The target is a transporter associated domain-containing protein from Methylococcaceae.

Target sequence: MEGLVTLSDVLKAIIDDIPILDNDLDPDVVEREDGSWLVDGGLSIQRLKLVTGMEGQLPGESGNSFNTVSGFILFYLEKIPRVADHFTYEEWYFEVVDIDGMRIDKVLIARHH

Starting nanobody, numbered sequentially along the chain: QVQLAESGGGLVQPGGSLRLSCSASGGFGGLNDVGWYRQAPGKQRELVASIENGYTTTTNYADSVKGRFTISRDNVEKRVYLEMNNLKPEDTAVYYCNAKDSDDEYWGQGTQVTVSS

This is the structural model for those sequences.
């Protein structure tokens, strides 16, 4: 791969060279070979828990402070997010991978043990 | 506005052990690089040990403490510990907890460790 590429191009290449022509071909969750996940910031917390096996309520979830992965990250960080911002909550690692305008677009999630 | 609190310092004989603890008000949050620094009288503050919760957890130690000190982090109890074993008089210093990310850096008030016969 040569020249300048977007993060979207890299992510699509990771998921088996699917053409970057249609957002219908850009899955909202991709499990990586090392067991981590690349997820859309818009992924619902309910779907995150289903895919990853994450259990229990996240900080702020009972208060309806957020419904998506990006919302949780904003709640937890309490600052304007930037690419490479990250944190660990219990055994779960979260990292901002891509920001589109003012919203968190892609997030890396892993389970630390 | 994170406030760090150290505990566990004190007076100990050479060869003794101490365990320092650092907590952060409201937890460490996105402050992923947490460490212990020390400052002896008349010397510059120096890194003792650090632990970073990146994609993988990374620890670093000053050469003078390798094999004697161990840093660890408990994300459930929201504490960072420094286990200090086989203490020597040159370990005498004020020990400071430090927590930081790309934007912010916070320091505790320090806890005195004195290693003396």
């Amino acid at each position: 791969m040569e020249g300048l590429v977007t993060l979207s191009d890299v992510l699509k290449a990771i998921i088996d060279d699917i053409p970057i022509l249609d957002n219908d071909l850009d899955p909202d969750v991709v499990e990586r070979e090392d067991g981590s996940w690349l997820v859309d910031g818009g992924l619902s917390i309910q779907r995150l828990k289903l895919v990853t096996g994450m259990e229990g309520q996240l900080p702020g979830e009972s208060g309806n402070s957020f419904n998506t992965v990006s919302g949780f990250i904003l709640f937890y960080l309490e600052k304007i997010p930037r690419v490479a911002d990250h944190f660990t909550y219990e055994e779960w690692y979260f990292e901002v991978v891509d920001i589109d305008g003012m919203r968190i677009d892609k997030v890396l999630i892993a389970r630390h043990h | 506005q994170v406030q760090l609190a150290e505990s566990g310092g004190g007076l100990v004989q050479p060869g003794g052990s101490l365990r320092l603890s650092c907590s952060a008000s409201g937890g460490f949050g996105g402050l992923n690089d947490v460490g212990w620094y020390r400052q002896a009288p008349g010397k510059q503050r120096e890194l003792v040990a650090s632990i970073e919760n990146g994609y993988t957890t990374t620890t670093n130690y000053a050469d003078s403490v390798k094999g004697r000190f161990t840093i660890s982090r408990d994300n459930v109890e929201k504490r960072v510990y420094l286990e200090m074993n086989n203490l020597k008089p040159e370990d005498t210093a004020v020990y400071y907890c430090n927590a930081k990310d790309s934007d912010d850096e916070y320091w505790g008030q320090g806890t005195q460790v004195t290693v003396s016969s």

Nothing here was measured: the structures and all effects on binding are a model's predictions.

## Design 1: G29R/N32V

The starting nanobody is our first template. In its CDR1 loop, G29 grazes the target's Y76 and F87, while N32 rests on target H86 and hydrogen bonds to both its ring and its backbone. Consider G29R/N32V, which is predicted to worsen binding. No reliable pose emerges. Valine cannot make asparagine's side-chain hydrogen bonds, and arginine may fit poorly, but either could be responsible.

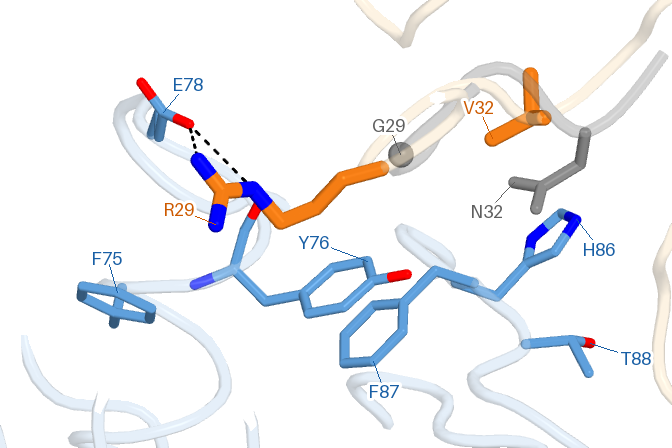
G29R/N32V near target Y76, H86 and F87, with old side chains gray, new ones orange and target residues blue. Throughout, dashed lines are the polar contacts of just the one model drawn; only those that persist from model to model count as bonds in the text.

## Design 2: N32L/S102D

This design changes N32, the partner of target H86, along with S102 in CDR3, which hydrogen bonds to target R82. Once N32L/S102D is introduced, the modelled interaction weakens, and the binder has no dependable placement. Aspartate looks like a natural match for arginine, but any benefit may be outweighed by leucine's inability to hydrogen bond with H86.

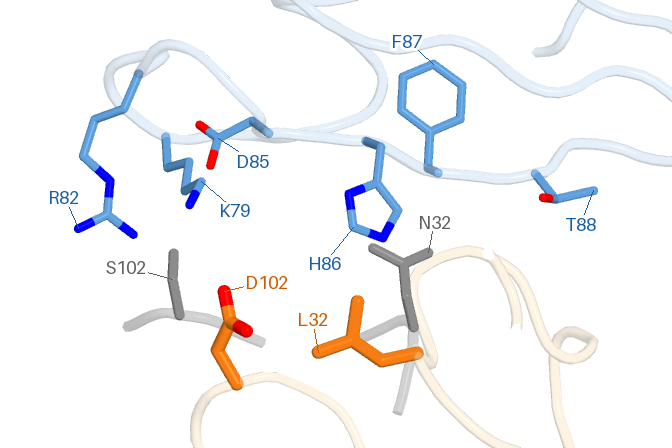
N32L/S102D beside target R82 and H86.

## Design 3: Y55G/D103N

Y55 in CDR2 lies against the target's Y93, L108 and A110, hydrogen bonds to its D34, and reaches its H112 with a backbone hydrogen bond. D103 in CDR3 forms salt bridges with target K79 and R82. Predicted affinity for Y55G/D103N is compromised. The pose is uncertain, plausibly because an aromatic ring and a complementary charge disappear together.

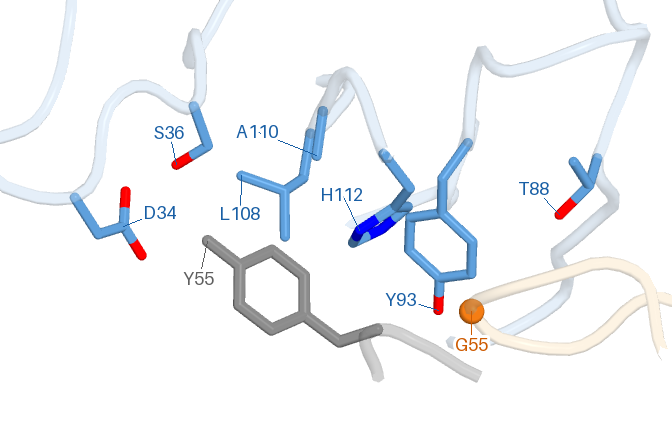
Y55G near target Y93, L108, A110 and H112.

## Design 4: G29I/V34M

Both positions are in CDR1: G29 only brushes target Y76 and F87, and V34 has no stable target contact. The G29I/V34M variant is predicted to bind more strongly, and it becomes the template. I29 packs against both aromatic rings, a likely source of the gain, while M34 stays out of contact.

The pose also shifts. Framework K78 forms a salt bridge with target E78, and D103 settles against target R82 but loses its bridge to K79. Y55 lets go of target D34 and L108.

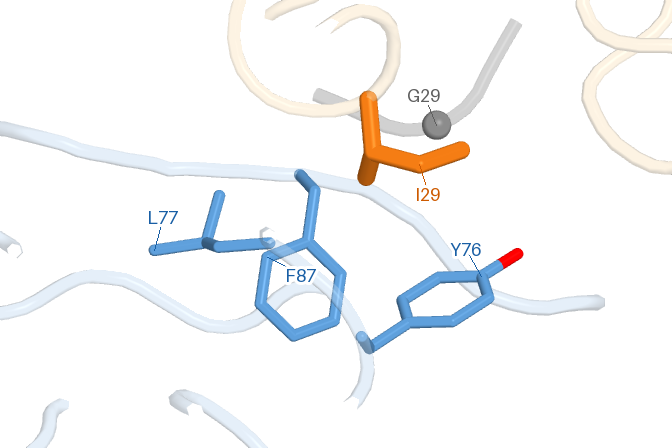
G29I beside target Y76, L77 and F87.

## Design 5: G30A/D104G

G30 in CDR1 skims target L77 and H86, and D104 in CDR3 skims target R82. The prediction for G30A/D104G is that it makes the nanobody bind far better, so both mutations join the template. A30 packs against target K79, while G104 makes no lasting contact. S102 now hydrogen bonds to K79 and leans on R82, and D103 recovers its K79 salt bridge. Alanine may steady CDR1 and glycine may let CDR3 settle, though this pair cannot separate the effects.

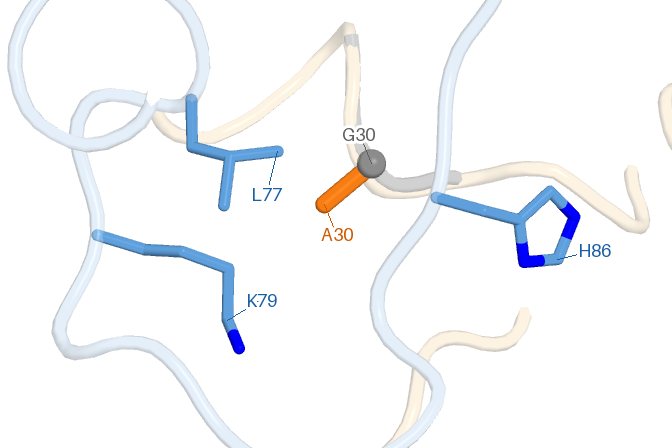
G30A near target L77, K79 and H86.

## Design 6: G54R/Y55F

In CDR2, G54 lightly touches target H86, T88 and Y93. Y55 packs against target Y93, A110 and H112, keeping its backbone hydrogen bond to H112. All told, the G54R/Y55F variant is expected to bind far more weakly, and the template stands.

R54 makes attractive contacts, including hydrogen bonds to target T88 and Y93 and a salt bridge to E95, and binder D101 gains a bridge to target K79. However, F55 loses A110 and the H112 hydrogen bond, A30 and S102 lose their hold on K79, and binder N53 loses its backbone hydrogen bond to H86. The new contacts seem to come at the expense of the existing fit.

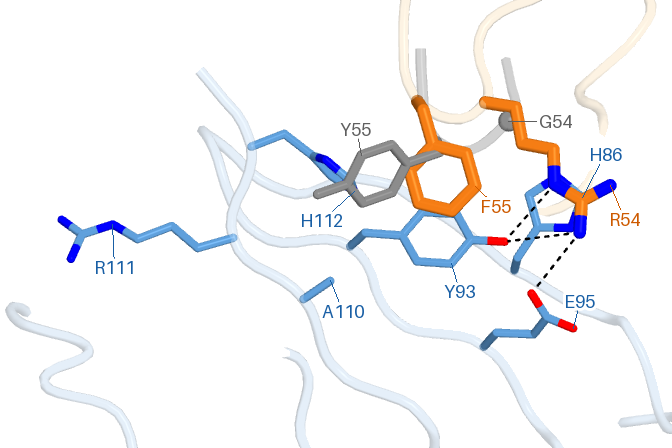
G54R/Y55F among target H86, Y93, E95, A110 and H112.

## Design 7: G27V/D101W

G27 in CDR1 brushes target L77 and E78, and D101 in CDR3 brushes target K79. Consider G27V/D101W, which greatly worsens predicted binding. No trustworthy pose is found. Valine may restrict a turn that needs glycine, or tryptophan may be a poor substitute for an acid near lysine.

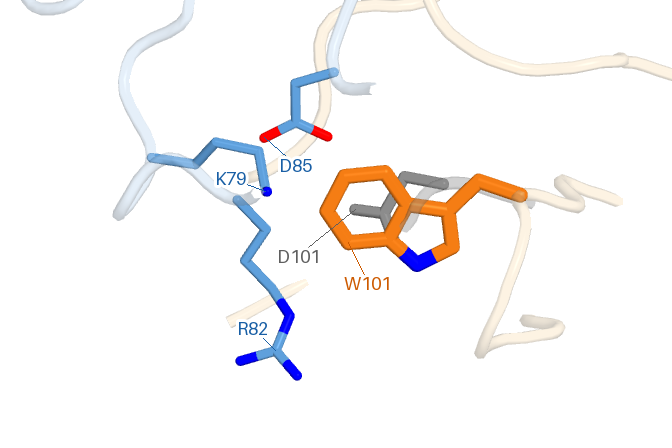
D101W laid onto the template's pose, near target K79, R82 and D85.

## Design 8: Y55H

Here only Y55 changes, the ring lying against target Y93, A110 and H112. With Y55H introduced, the computed interaction weakens. Histidine keeps Y93 and H112, including the backbone hydrogen bond, but no longer reaches A110. A new backbone hydrogen bond between binder G27 and target E78 does not compensate. Tyrosine probably covers this patch more fully.

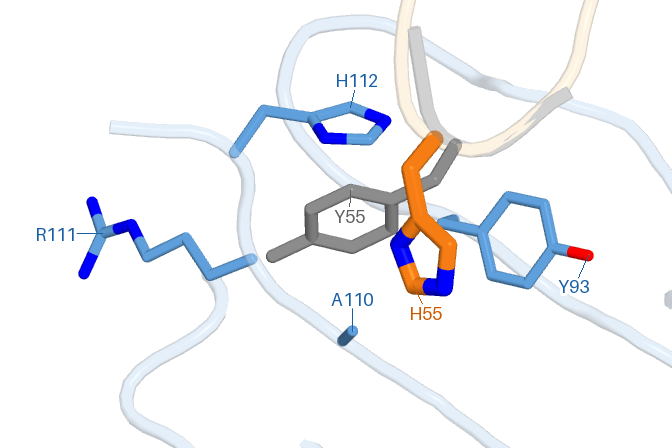
Y55H beside target Y93, A110 and H112.

## Design 9: A30G

A30 packs against target K79, and this mutation restores the original glycine while keeping G104. Predicted affinity for A30G is severely compromised, so alanine stays. G30 merely grazes target L77 and K79, N53 loses its bond to target H86, and Y55 slips off target A110. This isolates the value of one methyl group, which appears to help seat CDR2 as well as CDR1.

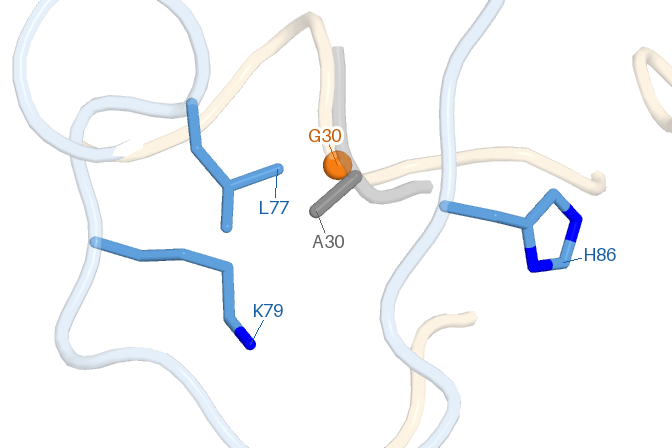
A30G near target L77, K79 and H86.

## Design 10: G26K/D101L

G26 in CDR1 makes glancing contact with target E78, as D101 does with target K79. The G26K/D101L variant is expected to bind much less strongly. Lysine near glutamate sounds favorable, but no credible pose supports that pairing. As in design 7, a CDR1 glycine and the charge at 101 are lost together, and either might matter.

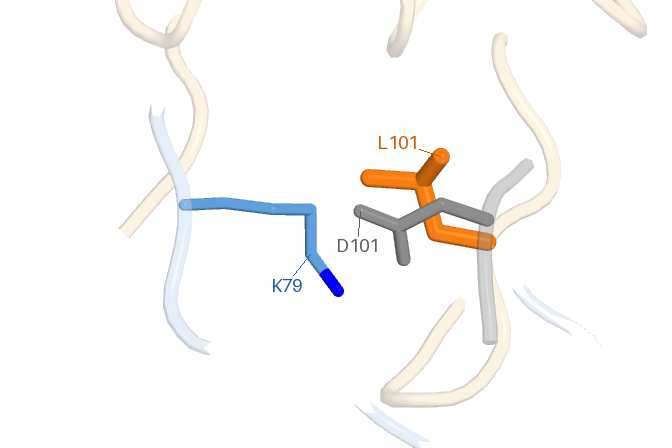
D101L laid onto the template's pose, next to target K79.

## Design 11: N32H/N53D

Both residues hydrogen bond to target H86, N32 in CDR1 while packing against it and N53 in CDR2 through its backbone. N32H/N53D is predicted to make the nanobody bind worse. H32 still packs on H86 but makes no hydrogen bonds to it, D53 keeps the backbone bond, and Y55 stops packing on target H112. Losing asparagine's hydrogen bonds would fit designs 1 and 2, although the new charge at 53 could also contribute.

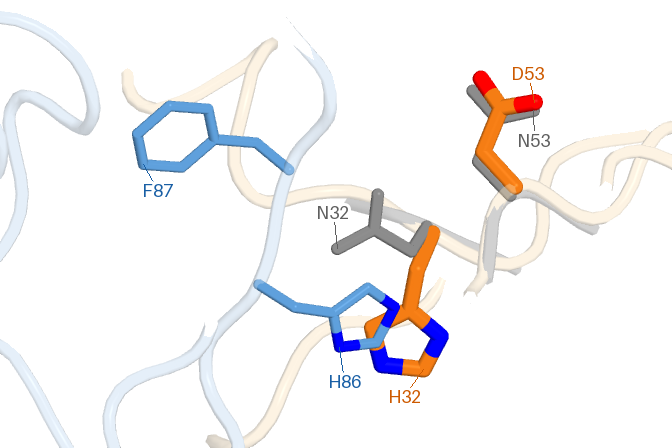
N32H/N53D beside target H86 and F87.

## Design 12: I29F

I29 nestles against target Y76 and F87, and phenylalanine offers a larger, aromatic side chain. Overall, the I29F variant is expected to bind far more weakly. It yields no convincing pose. A rigid ring may simply not fit the space that isoleucine occupies.

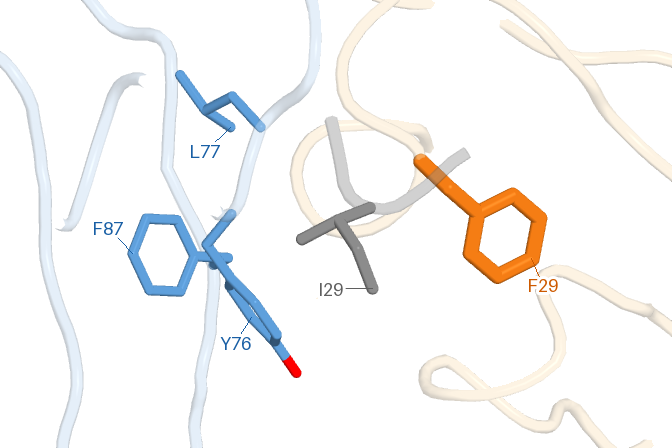
I29F laid onto the template's pose, near target Y76, L77 and F87.

## Design 13: G26P/G54L

G26 just reaches target E78, and G54 sits lightly against target H86, T88 and Y93. Consider G26P/G54L, which sharply worsens modelled binding. The binder cannot be placed with confidence. Proline constrains the backbone, and leucine may disturb CDR2, as arginine seemed to in design 6.

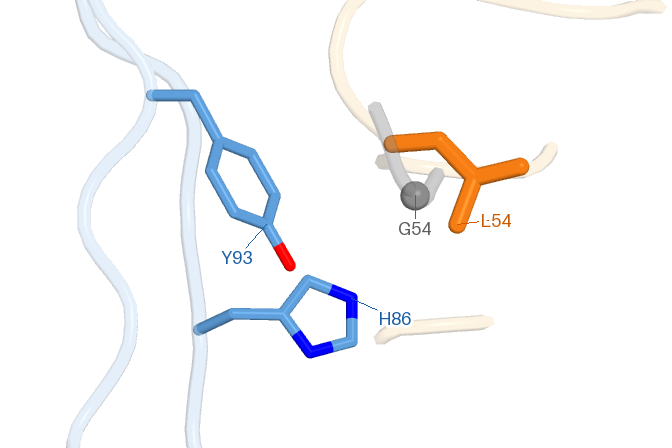
G54L near target H86 and Y93.

## Design 14: I29G

This mutation removes the side chain packed against target Y76 and F87 while keeping M34. Once I29G is introduced, the predicted interaction weakens greatly. G29 only skims those rings and H86. Binder G27 and G54 gain backbone hydrogen bonds to target E78 and T88 respectively, but N53 loses its bond to H86. Isoleucine therefore matters in its own right, and with design 12 this suggests a site that needs filling but has limited room.

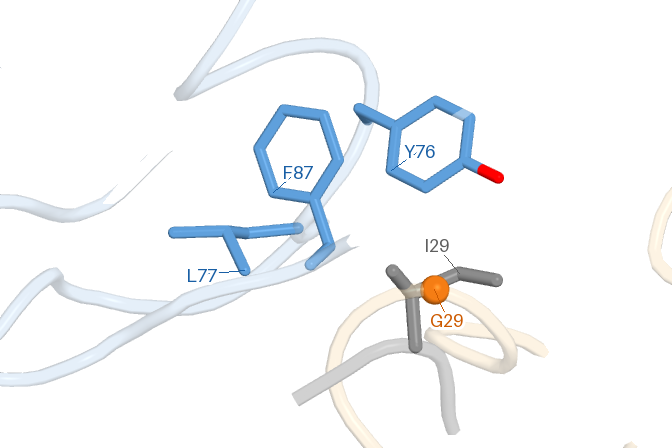
I29G beside target Y76, L77 and F87.

## Design 15: N53V

N53 uses its backbone to hydrogen bond to target H86. Predicted affinity for N53V is improved, and valine enters the template. The backbone bond persists and no new contact appears, so the contacts do not explain the gain. Perhaps the branched side chain favors the backbone shape needed here.

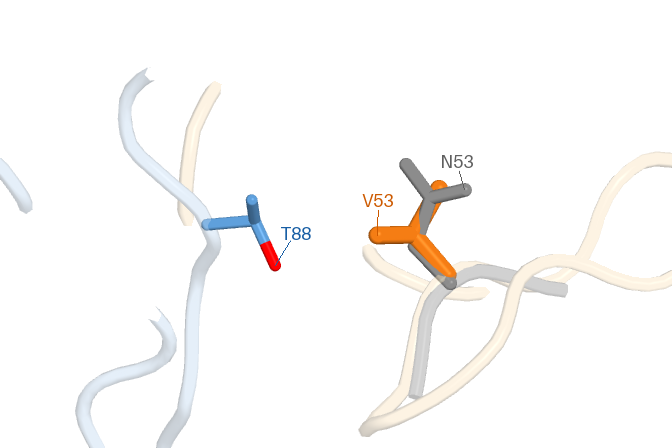
N53V near target T88.

## Design 16: V53S/T56E

V53 carries the backbone hydrogen bond to target H86, and T56, also in CDR2, grazes target H112. The V53S/T56E variant is predicted to bind far less strongly, leaving the template unchanged. No reliable pose remains. Serine may support the loop less well than valine, or glutamate may be unwelcome at this edge.

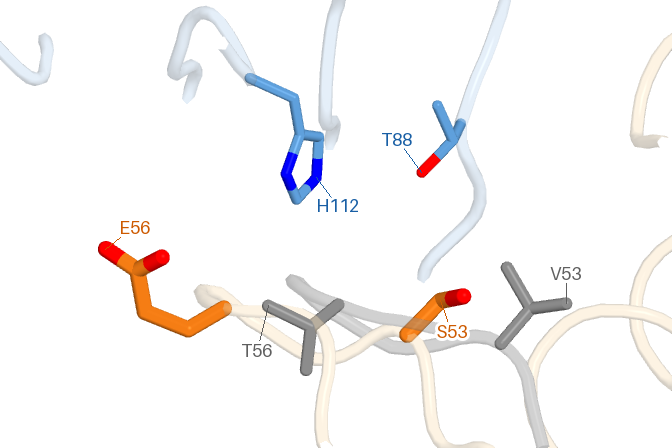
V53S/T56E near target T88 and H112.

## What the predictions favor

The best design overall is design 15, which carries G29I/G30A/V34M/N53V/D104G and is predicted to bind far better than the start, with a confidently modelled interface.

Final sequence: QVQLAESGGGLVQPGGSLRLSCSASGGFIALNDMGWYRQAPGKQRELVASIEVGYTTTTNYADSVKGRFTISRDNVEKRVYLEMNNLKPEDTAVYYCNAKDSDGEYWGQGTQVTVSS

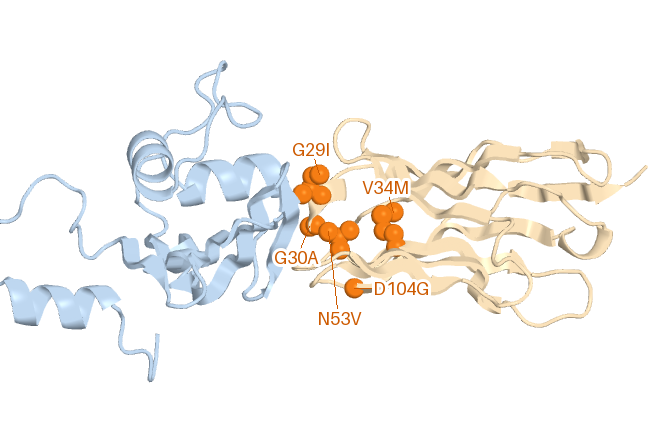
The final complex, with the target pale blue, the binder pale orange and side chains that differ from the start as orange spheres.

The predictions favor compact hydrophobic side chains in CDR1: isoleucine at 29 against target Y76 and F87, and alanine at 30 against target K79. Single reversions support both, whereas M34 and G104 were never tested alone. Target H86 is best served by asparagine at binder position 32 and by the backbone at 53, where valine is preferred. Tyrosine at 55 covers target Y93, A110 and H112.

Polar contacts complete the modelled interface. Binder S102 hydrogen bonds to target K79 and D85, the acidic D103 pairs with target K79 and R82, and framework K78 pairs with target E78.

The predictions argue against glycine at 29 or 30, phenylalanine at 29 and histidine at 55. They also discourage replacing N32, the glycines at 26, 27 and 54, or the aspartates at 101 and 103, though that evidence comes only from paired mutations. On this target, small additions that preserve the existing fit fare better than large side chains reaching for new contacts.